The target is a DUF4385 family protein, and the binder is a 65-residue minibinder.

Target sequence: MGDRSTDTDDGPEYGIDFRANPAEYDIGRGEEGVFKIEPYKSELLPLWSYKDEAAAAASAEAIYDQYEQYRANDEFPGMDMARKYLQMGYTRAMRYAKYPGGQKYDEDGTERDPEQWADPDKREAALVFESYWERVREDDVYQQAKERHRERTAEP

Starting binder sequence: QDFFDFFRLFANPRDFLEFIFRQMEHDMKVLARNGGNPREREALMDFYQDMLQDYRDYLRYLRRR

Co-folded model of the target and the binder:
Amino acid sequence: MGDRSTDTDDGPEYGIDFRANPAEYDIGRGEEGVFKIEPYKSELLPLWSYKDEAAAAASAEAIYDQYEQYRANDEFPGMDMARKYLQMGYTRAMRYAKYPGGQKYDEDGTERDPEQWADPDKREAALVFESYWERVREDDVYQQAKERHRERTAEP
Amino acid sequence: QDFFDFFRLFANPRDFLEFIFRQMEHDMKVLARNGGNPREREALMDFYQDMLQDYRDYLRYLRRR
Repeated sequence: MGDRSTDTDDGPEYGIDFRANPAEYDIGRGEEGVFKIEPYKSELLPLWSYKDEAAAAASAEAIYDQYEQYRANDEFPGMDMARKYLQMGYTRAMRYAKYPGGQKYDEDGTERDPEQWADPDKREAALVFESYWERVREDDVYQQAKERHRERTAEP
Repeated sequence: QDFFDFFRLFANPRDFLEFIFRQMEHDMKVLARNGGNPREREALMDFYQDMLQDYRDYLRYLRRR
């Protein structure tokens, strides 16, 4: 049995093991960094759901448990990927809470008016993800690991 | 904008769709090798469905630009 859950022959775009090569991890903004960051993507993304409040609570808790494991092992790319998935849960659930079907723009490209809680269950899901996302951001260990990572990867 | 900065990296919708299909195929292979349960499979499907919906919103947004 292989040690790595991401050992597939999918070509060069999945050729980096970020657990073994943390310096290759680039801290990005928002959700754009959630692709290709293995093994952390495959460990975290299947846990991610914002379908309703109960699913979001289970999802956010599972992702935070993974964060704690990464934290204990000083795996900053994993810690940051978990933070990104928590943030994404908030952002996705909030969009559906505000816009019917989650669609912000009509077919003409005009921004729809947000409804006051078009989907209240999605609003509650967003609040769950927000609380866990805040817990990571307020964690001194996360902030110190982030600072060390920036110093390790900074250009001269 | 959720993914709009990311979507701007692709020259056209075909390039974006090819990228997304490669990611989805990779994730489904890894999940299958790891014995993923139905909830995990649904989570992956939902993530990619949401991404495609975001991309449609991005294309609508561009119509006014």

Every structure and every verdict on binding below is computed; none of it is a laboratory measurement.

The first candidate makes one change, A43N, in the binder's third helix. Computed binding goes up. In the starting design, A43 makes a small nonpolar contact with the target's P46. N43 keeps that contact, touches the target's W48 as well, and adds a side-chain H-bond to the backbone of P46. Elsewhere, L44 now reaches P46 and D50 gains a salt bridge with the target's R92, while D57 loses an H-bond to the backbone of K104. The likely reason is polarity: an amide side chain can pair with exposed backbone, which alanine's methyl group cannot do. A43N is carried forward as the new baseline.

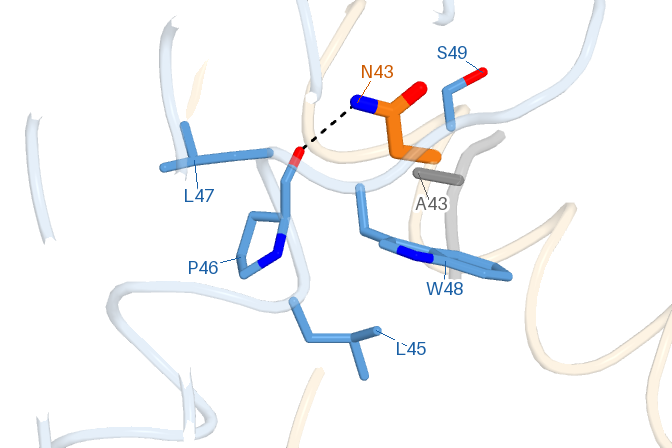
Close-up of A43N, with the old side chain in gray, the new one in orange and target residues including P46 and W48 in blue. The close-ups each come from a single predicted structure, whose polar contacts are dashed; the text counts only contacts that most of the models share.

The next candidate is D2H/L44F, pairing a change in the N-terminal loop with one in helix 3. It is expected to be a weaker binder, so the baseline stays. D2 only grazes the target's E31, and H2 holds no lasting contact at all. F44 touches the same two target residues as L44 did, L45 and P46. Nearby, however, D27 loses its contact with the target's K41, and L31 loses P46. Phenylalanine's extra bulk may disturb this tight region, but the two changes came together and neither can be blamed alone.

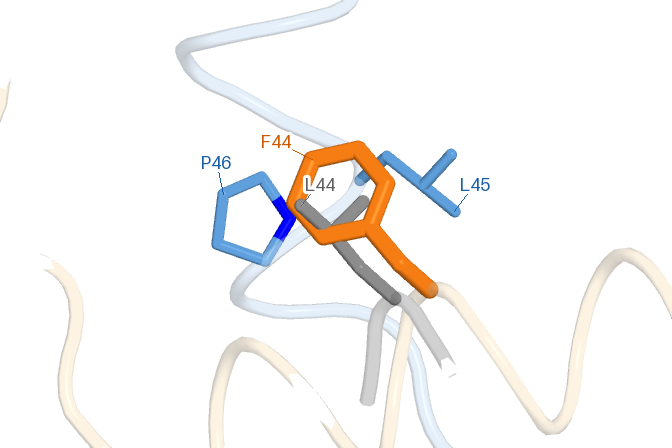
Close-up of L44F beside the target's L45 and P46.

Candidate Q1M/H26R changes the N-terminal residue and a histidine in helix 2. The predicted effect is neutral, and the baseline is kept. Q1 rests on the target's Y105, whereas M1 only skims E31, T91 and R92. H26 has H-bonds to the target's D10 and E38 and also touches Y14; R26 keeps just a light brush with Y14 and E38. The salt bridge between R22 and the target's E13 disappears too, though Q23 gains an H-bond to K41. One inference is that the histidine's polar contacts contribute little on balance.

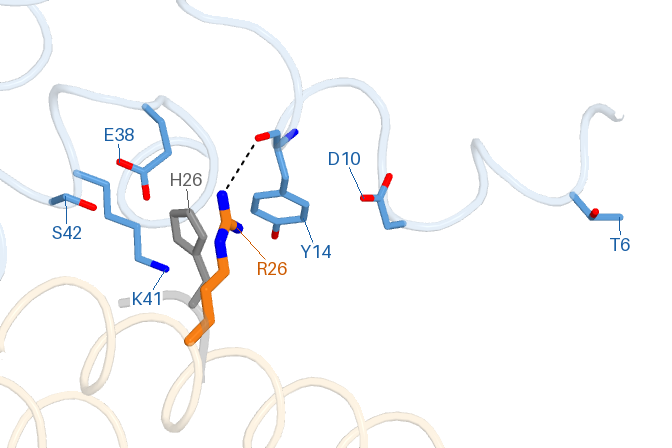
Close-up of H26R, with the target's D10, Y14, E38 and K41 among the residues drawn.

With K29E/E42Q, a charge is reversed in helix 2 and another removed in helix 3. The pair is predicted to be tolerated, with no real shift in binding, and the baseline does not move. K29 forms a salt bridge with the target's D10, and E42 forms one with K51. Neither replacement makes a steady contact, and E29 even places a negative charge where its neighbor D10 is also negative. Salt bridges at a water-exposed edge often add little, because the charges must give up water to pair; that may be the case here.

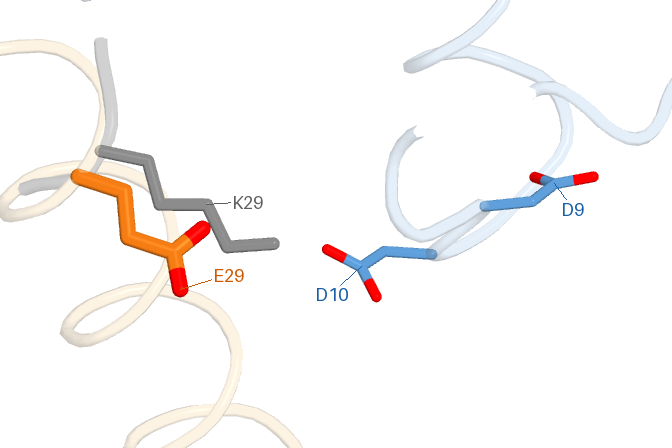
Close-up of K29E near the target's D9 and D10.

Candidate F4M/D50W alters helix 1 and helix 3. Computed binding stays level, so the baseline remains. F4 sits against the target's Y105, which M4 touches only lightly. D50 has an H-bond to Y50 and a salt bridge with R92; W50 gives up both and lies against W48 and Y50 instead. Aromatic contact may make up for the lost polar pairing, though the pair does not show what each change does alone.

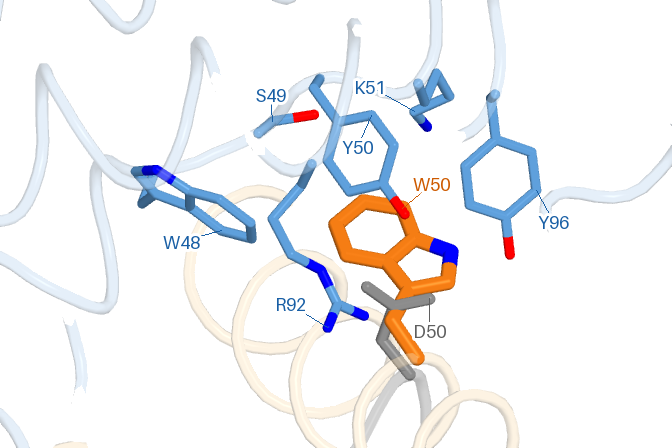
Close-up of D50W, with the target's W48, Y50 and R92 among the residues drawn.

F6L is a single change in helix 1. It is predicted to be neither better nor worse than the baseline, which is retained. F6 touches the target's E31, E32 and F35. L6 gives up E32 but still meets E31 and F35. The smaller side chain is still nonpolar, which is probably enough against F35.

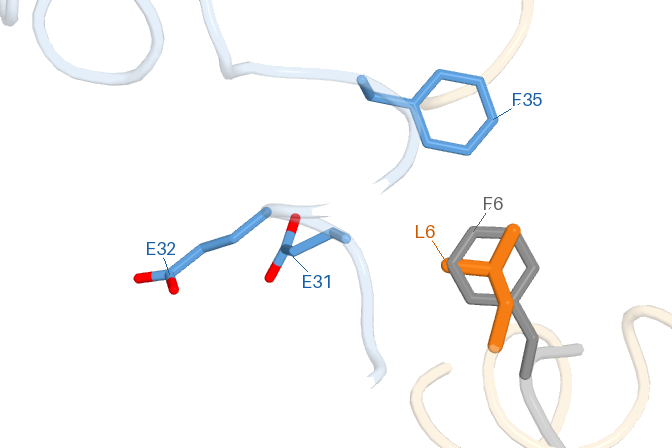
Close-up of F6L against the target's E31, E32 and F35.

Candidate F47I/R60Y places both its changes in helix 3. It is predicted to destabilize the complex strongly, and the baseline stands. F47 spans four target residues: F35, L45, W48 and M88. I47 reaches only L45 and W48. Meanwhile Y60 gains contact with Y105, D106 and E107, where R60 had only grazed Q103. I20 also loses F35, and N43 loses P46. The narrower isoleucine probably leaves part of the nonpolar pocket unfilled, although R60Y could share the blame.

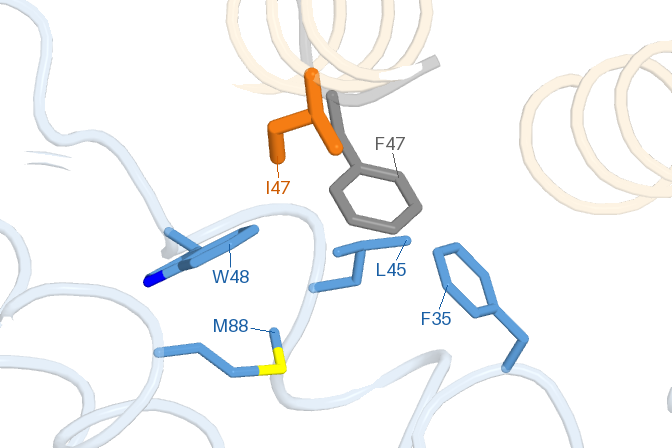
Close-up of F47I among the target's F35, L45, W48 and M88.

E40W, again in helix 3, is tried alone. The predicted effect is negative, and the baseline is unchanged. Both E40 and W40 touch the target's P46, so the direct contact does not explain the drop. The losses lie elsewhere: F6 leaves E31, D27 leaves K41 and L31 leaves P46. The much larger tryptophan may be pushing its surroundings out of place.

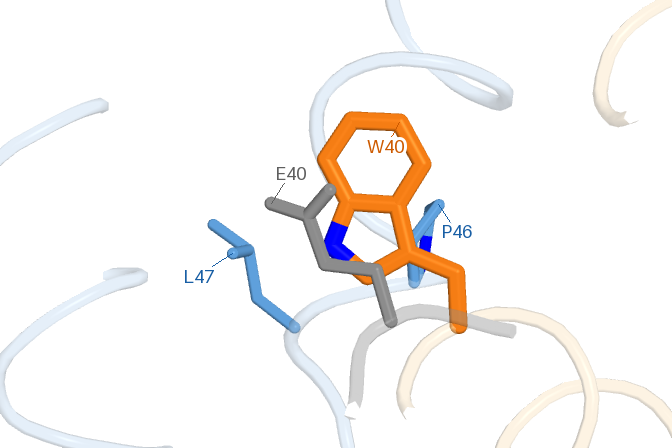
Close-up of E40W next to the target's P46 and L47.

Candidate Q1M/H26Y returns to the N-terminus and helix 2. Its computed binding matches the baseline, which stays in place. M1 trades Q1's contact with Y105 for contact with the target's E31 and T91. Y26 loses the H-bonds to D10 and E38 and merely skims Y14, E38 and K41. The salt bridge from R22 to E13 is lost as well. As with H26R, those polar contacts appear to be dispensable.

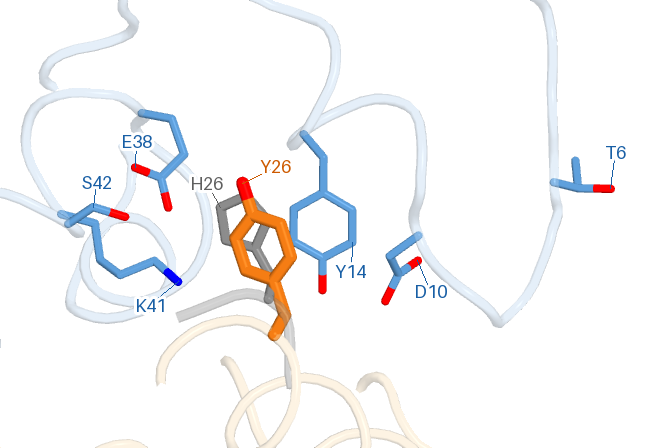
Close-up of H26Y, with the target's D10, Y14, E38 and K41 among the residues drawn.

F3W is a lone change in the N-terminal loop. It is predicted to be tolerated, leaving binding about the same and the baseline as it was. F3 lies against the target's E31 and R92. W3 turns to a more nonpolar group: V34, F35 and M88. Both side chains are aromatic and largely nonpolar, so one can plausibly stand in for the other.

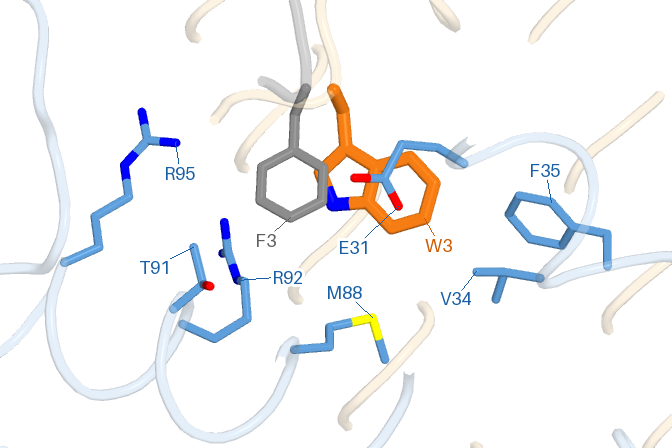
Close-up of F3W, with the target's E31, V34, F35, M88 and R92 among the residues drawn.

Candidate E40L/R64H combines a helix 3 change with one at the binder's C-terminal end. It is expected to be a far weaker binder, and the baseline is kept. L40 still touches P46, as E40 does. H64 keeps the target's G109 but loses E107. The same three contacts vanish as with E40W: F6 with E31, D27 with K41, and L31 with P46. Both replacements at position 40 remove a negative charge, which may matter there, but the direct contacts do not show how, and R64H could contribute here.

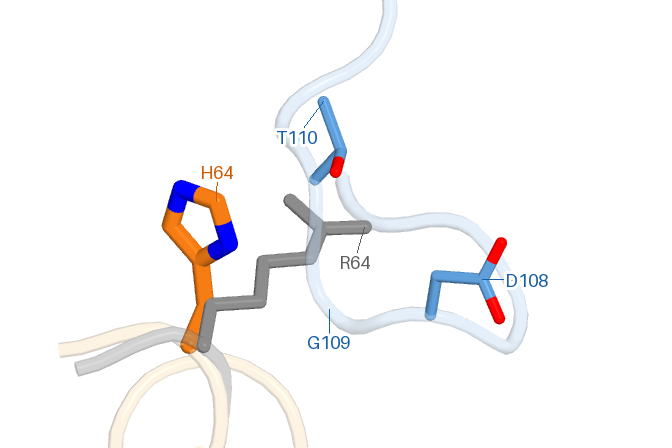
Close-up of R64H near the target's D108, G109 and T110, with the old binder laid onto the new pose.

Candidate F3Y/F47L touches the loop and helix 3 together. The predicted effect is strongly negative, and the baseline remains. Y3 leaves E31 and R92 for the target's R95. L47, like I47 before it, holds L45 and W48 but loses F35 and M88. I20 again loses F35, and N43 again loses P46. Leucine also lacks phenylalanine's broad aromatic face, so poor filling at position 47 is a reasonable suspicion, not an isolated cause.

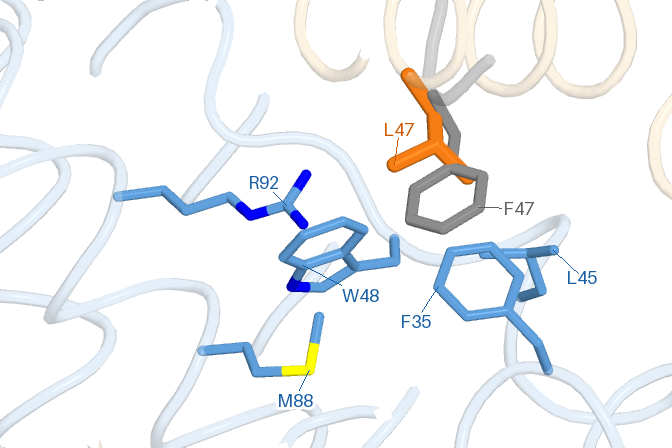
Close-up of F47L among the target's F35, L45, W48 and M88, with R92 also drawn.

In H26Y/E42Q, two changes from earlier pairs meet. Computed binding shows no clear change, so the baseline holds. Y26 gives up the H-bonds to D10 and E38 but settles against the target's G11 and Y14. Q42 loses the salt bridge with K51, and R22 again loses E13. Once more, the predicted complex seems not to depend on these polar links.

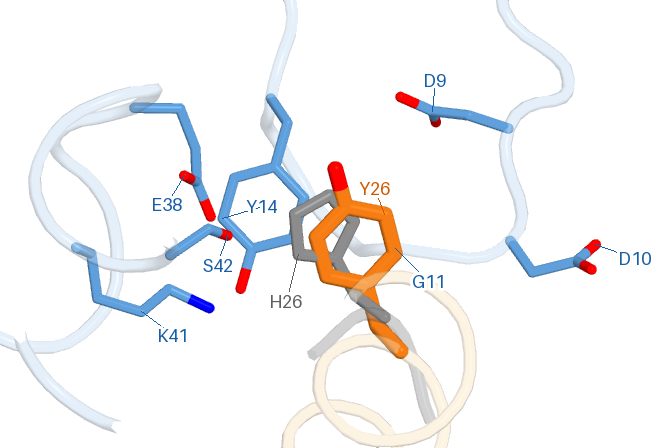
Close-up of H26Y, with the target's D10, G11, Y14 and E38 among the residues drawn.

Candidate Q1M/L44I joins the N-terminal loop with helix 3. It is predicted to stabilize the complex, and both changes enter the new baseline. M1 leaves Y105 and lies against the target's Q87 and T91. I44 meets L45 and P46, just as L44 did. F3 gains F35 and D57 regains its H-bond to the backbone of K104, while Q23 loses F35. Isoleucine keeps a compact nonpolar surface against L45 and P46, which suits them, but how the gain divides between the two changes is unknown.

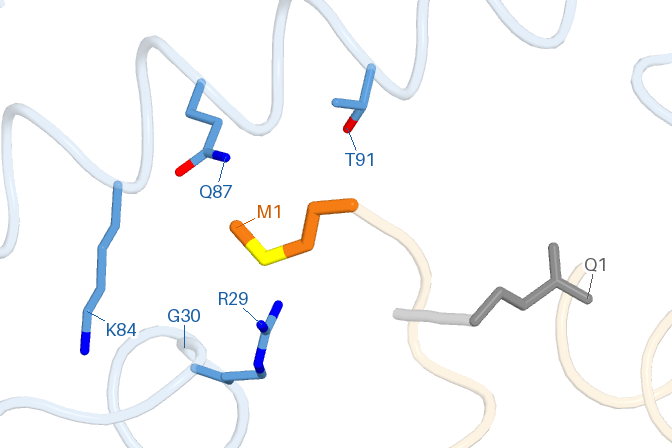
Close-up of Q1M, with the target's Q87 and T91 among the residues drawn and the old binder laid onto the new pose.

D54M is a single change in helix 3. It is predicted to leave binding essentially where it was, and the baseline carries on. D54 forms salt bridges with the target's R92 and R95. M54 loses both yet still lies against R92. Contact with the nonpolar part of the arginine side chain may offset the lost charge pairing.

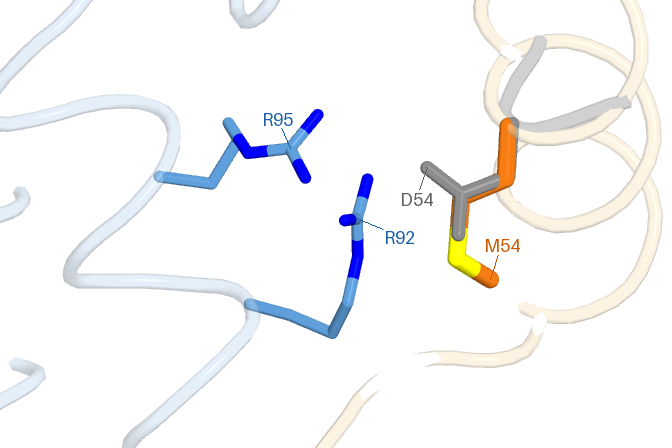
Close-up of D54M beside the target's R92 and R95.

Candidate R22M/D27Y changes two charged residues in helix 2. It is predicted to be severely damaging, and the baseline stays. R22 pairs with the target's E13. D27 pairs with K41, although it also sits near the like-charged E38. Neither new side chain is placed reliably by the model, so no new contacts can be read. Losing two charged partners at once may be costly, but the pair does not show which loss matters more.

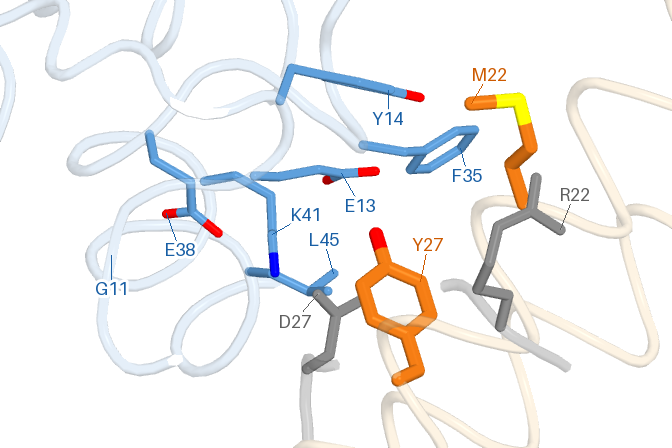
Close-up of D27Y and R22M, with the target's E13, E38 and K41 among the residues drawn.

Candidate L52I/R64G makes both its changes in helix 3. It is expected to be a stronger binder, and it becomes the new baseline. Position 52 has no steady contact with the target before or after. R64 touches the target's G109; G64 instead forms a backbone-to-backbone H-bond with D108. M1 also gains M88, and R60 exchanges its H-bond to Q103 for nonpolar contact while moving away from the like-charged R112. With no side chain in the way, glycine may let the two backbones meet, though L52I could also contribute.

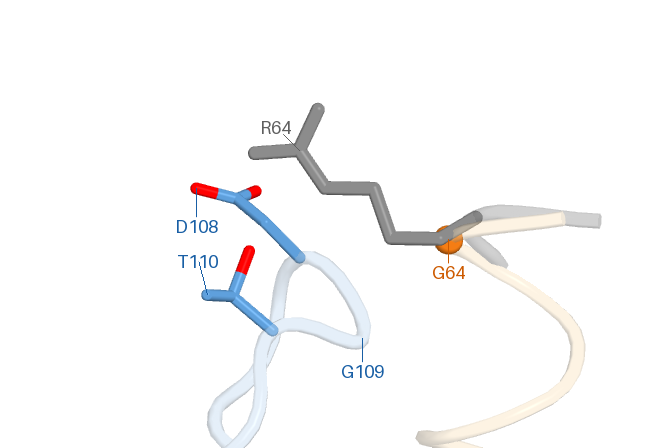
Close-up of R64G near the target's D108, G109 and T110.

That baseline is the best design overall, with a computed binding far above the start. It carries Q1M/A43N/L44I/L52I/R64G.

Final binder sequence: MDFFDFFRLFANPRDFLEFIFRQMEHDMKVLARNGGNPRERENIMDFYQDMIQDYRDYLRYLRGR

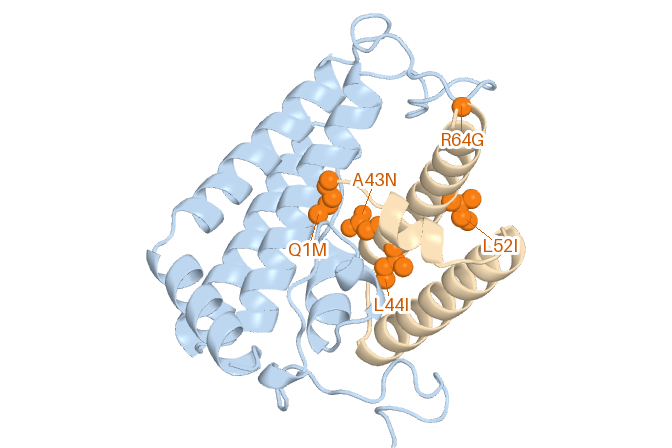
The whole final complex, with the target in pale blue, the binder in pale orange and the side chains that differ from the start as orange spheres.

Taken together, the predictions favor a binder that fills the target's nonpolar surface and borders it with well-chosen polar contacts. Position 47 appears to need phenylalanine, which reaches F35, L45, W48 and M88; isoleucine and leucine both came with large predicted losses, each alongside another change. Next to it, asparagine at 43 suits P46, pairing with its backbone. Position 44 calls for a compact nonpolar residue, with isoleucine favored over phenylalanine, though only in pairs. Glutamate is best kept at 40: tryptophan alone is predicted to hurt, and leucine did worse in a pair.

At the N-terminus, methionine at 1 is at least tolerated and may help, position 3 accepts phenylalanine or tryptophan, and position 6 accepts phenylalanine or leucine. At the other end, glycine at 64 looks favorable beside D108, within a pair. R22 and D27 should not be replaced together by uncharged residues. By contrast, the polar contacts of H26, K29, E42, D50 and D54 look replaceable in the changes tried, so a visible salt bridge or H-bond is not by itself proof of a large contribution.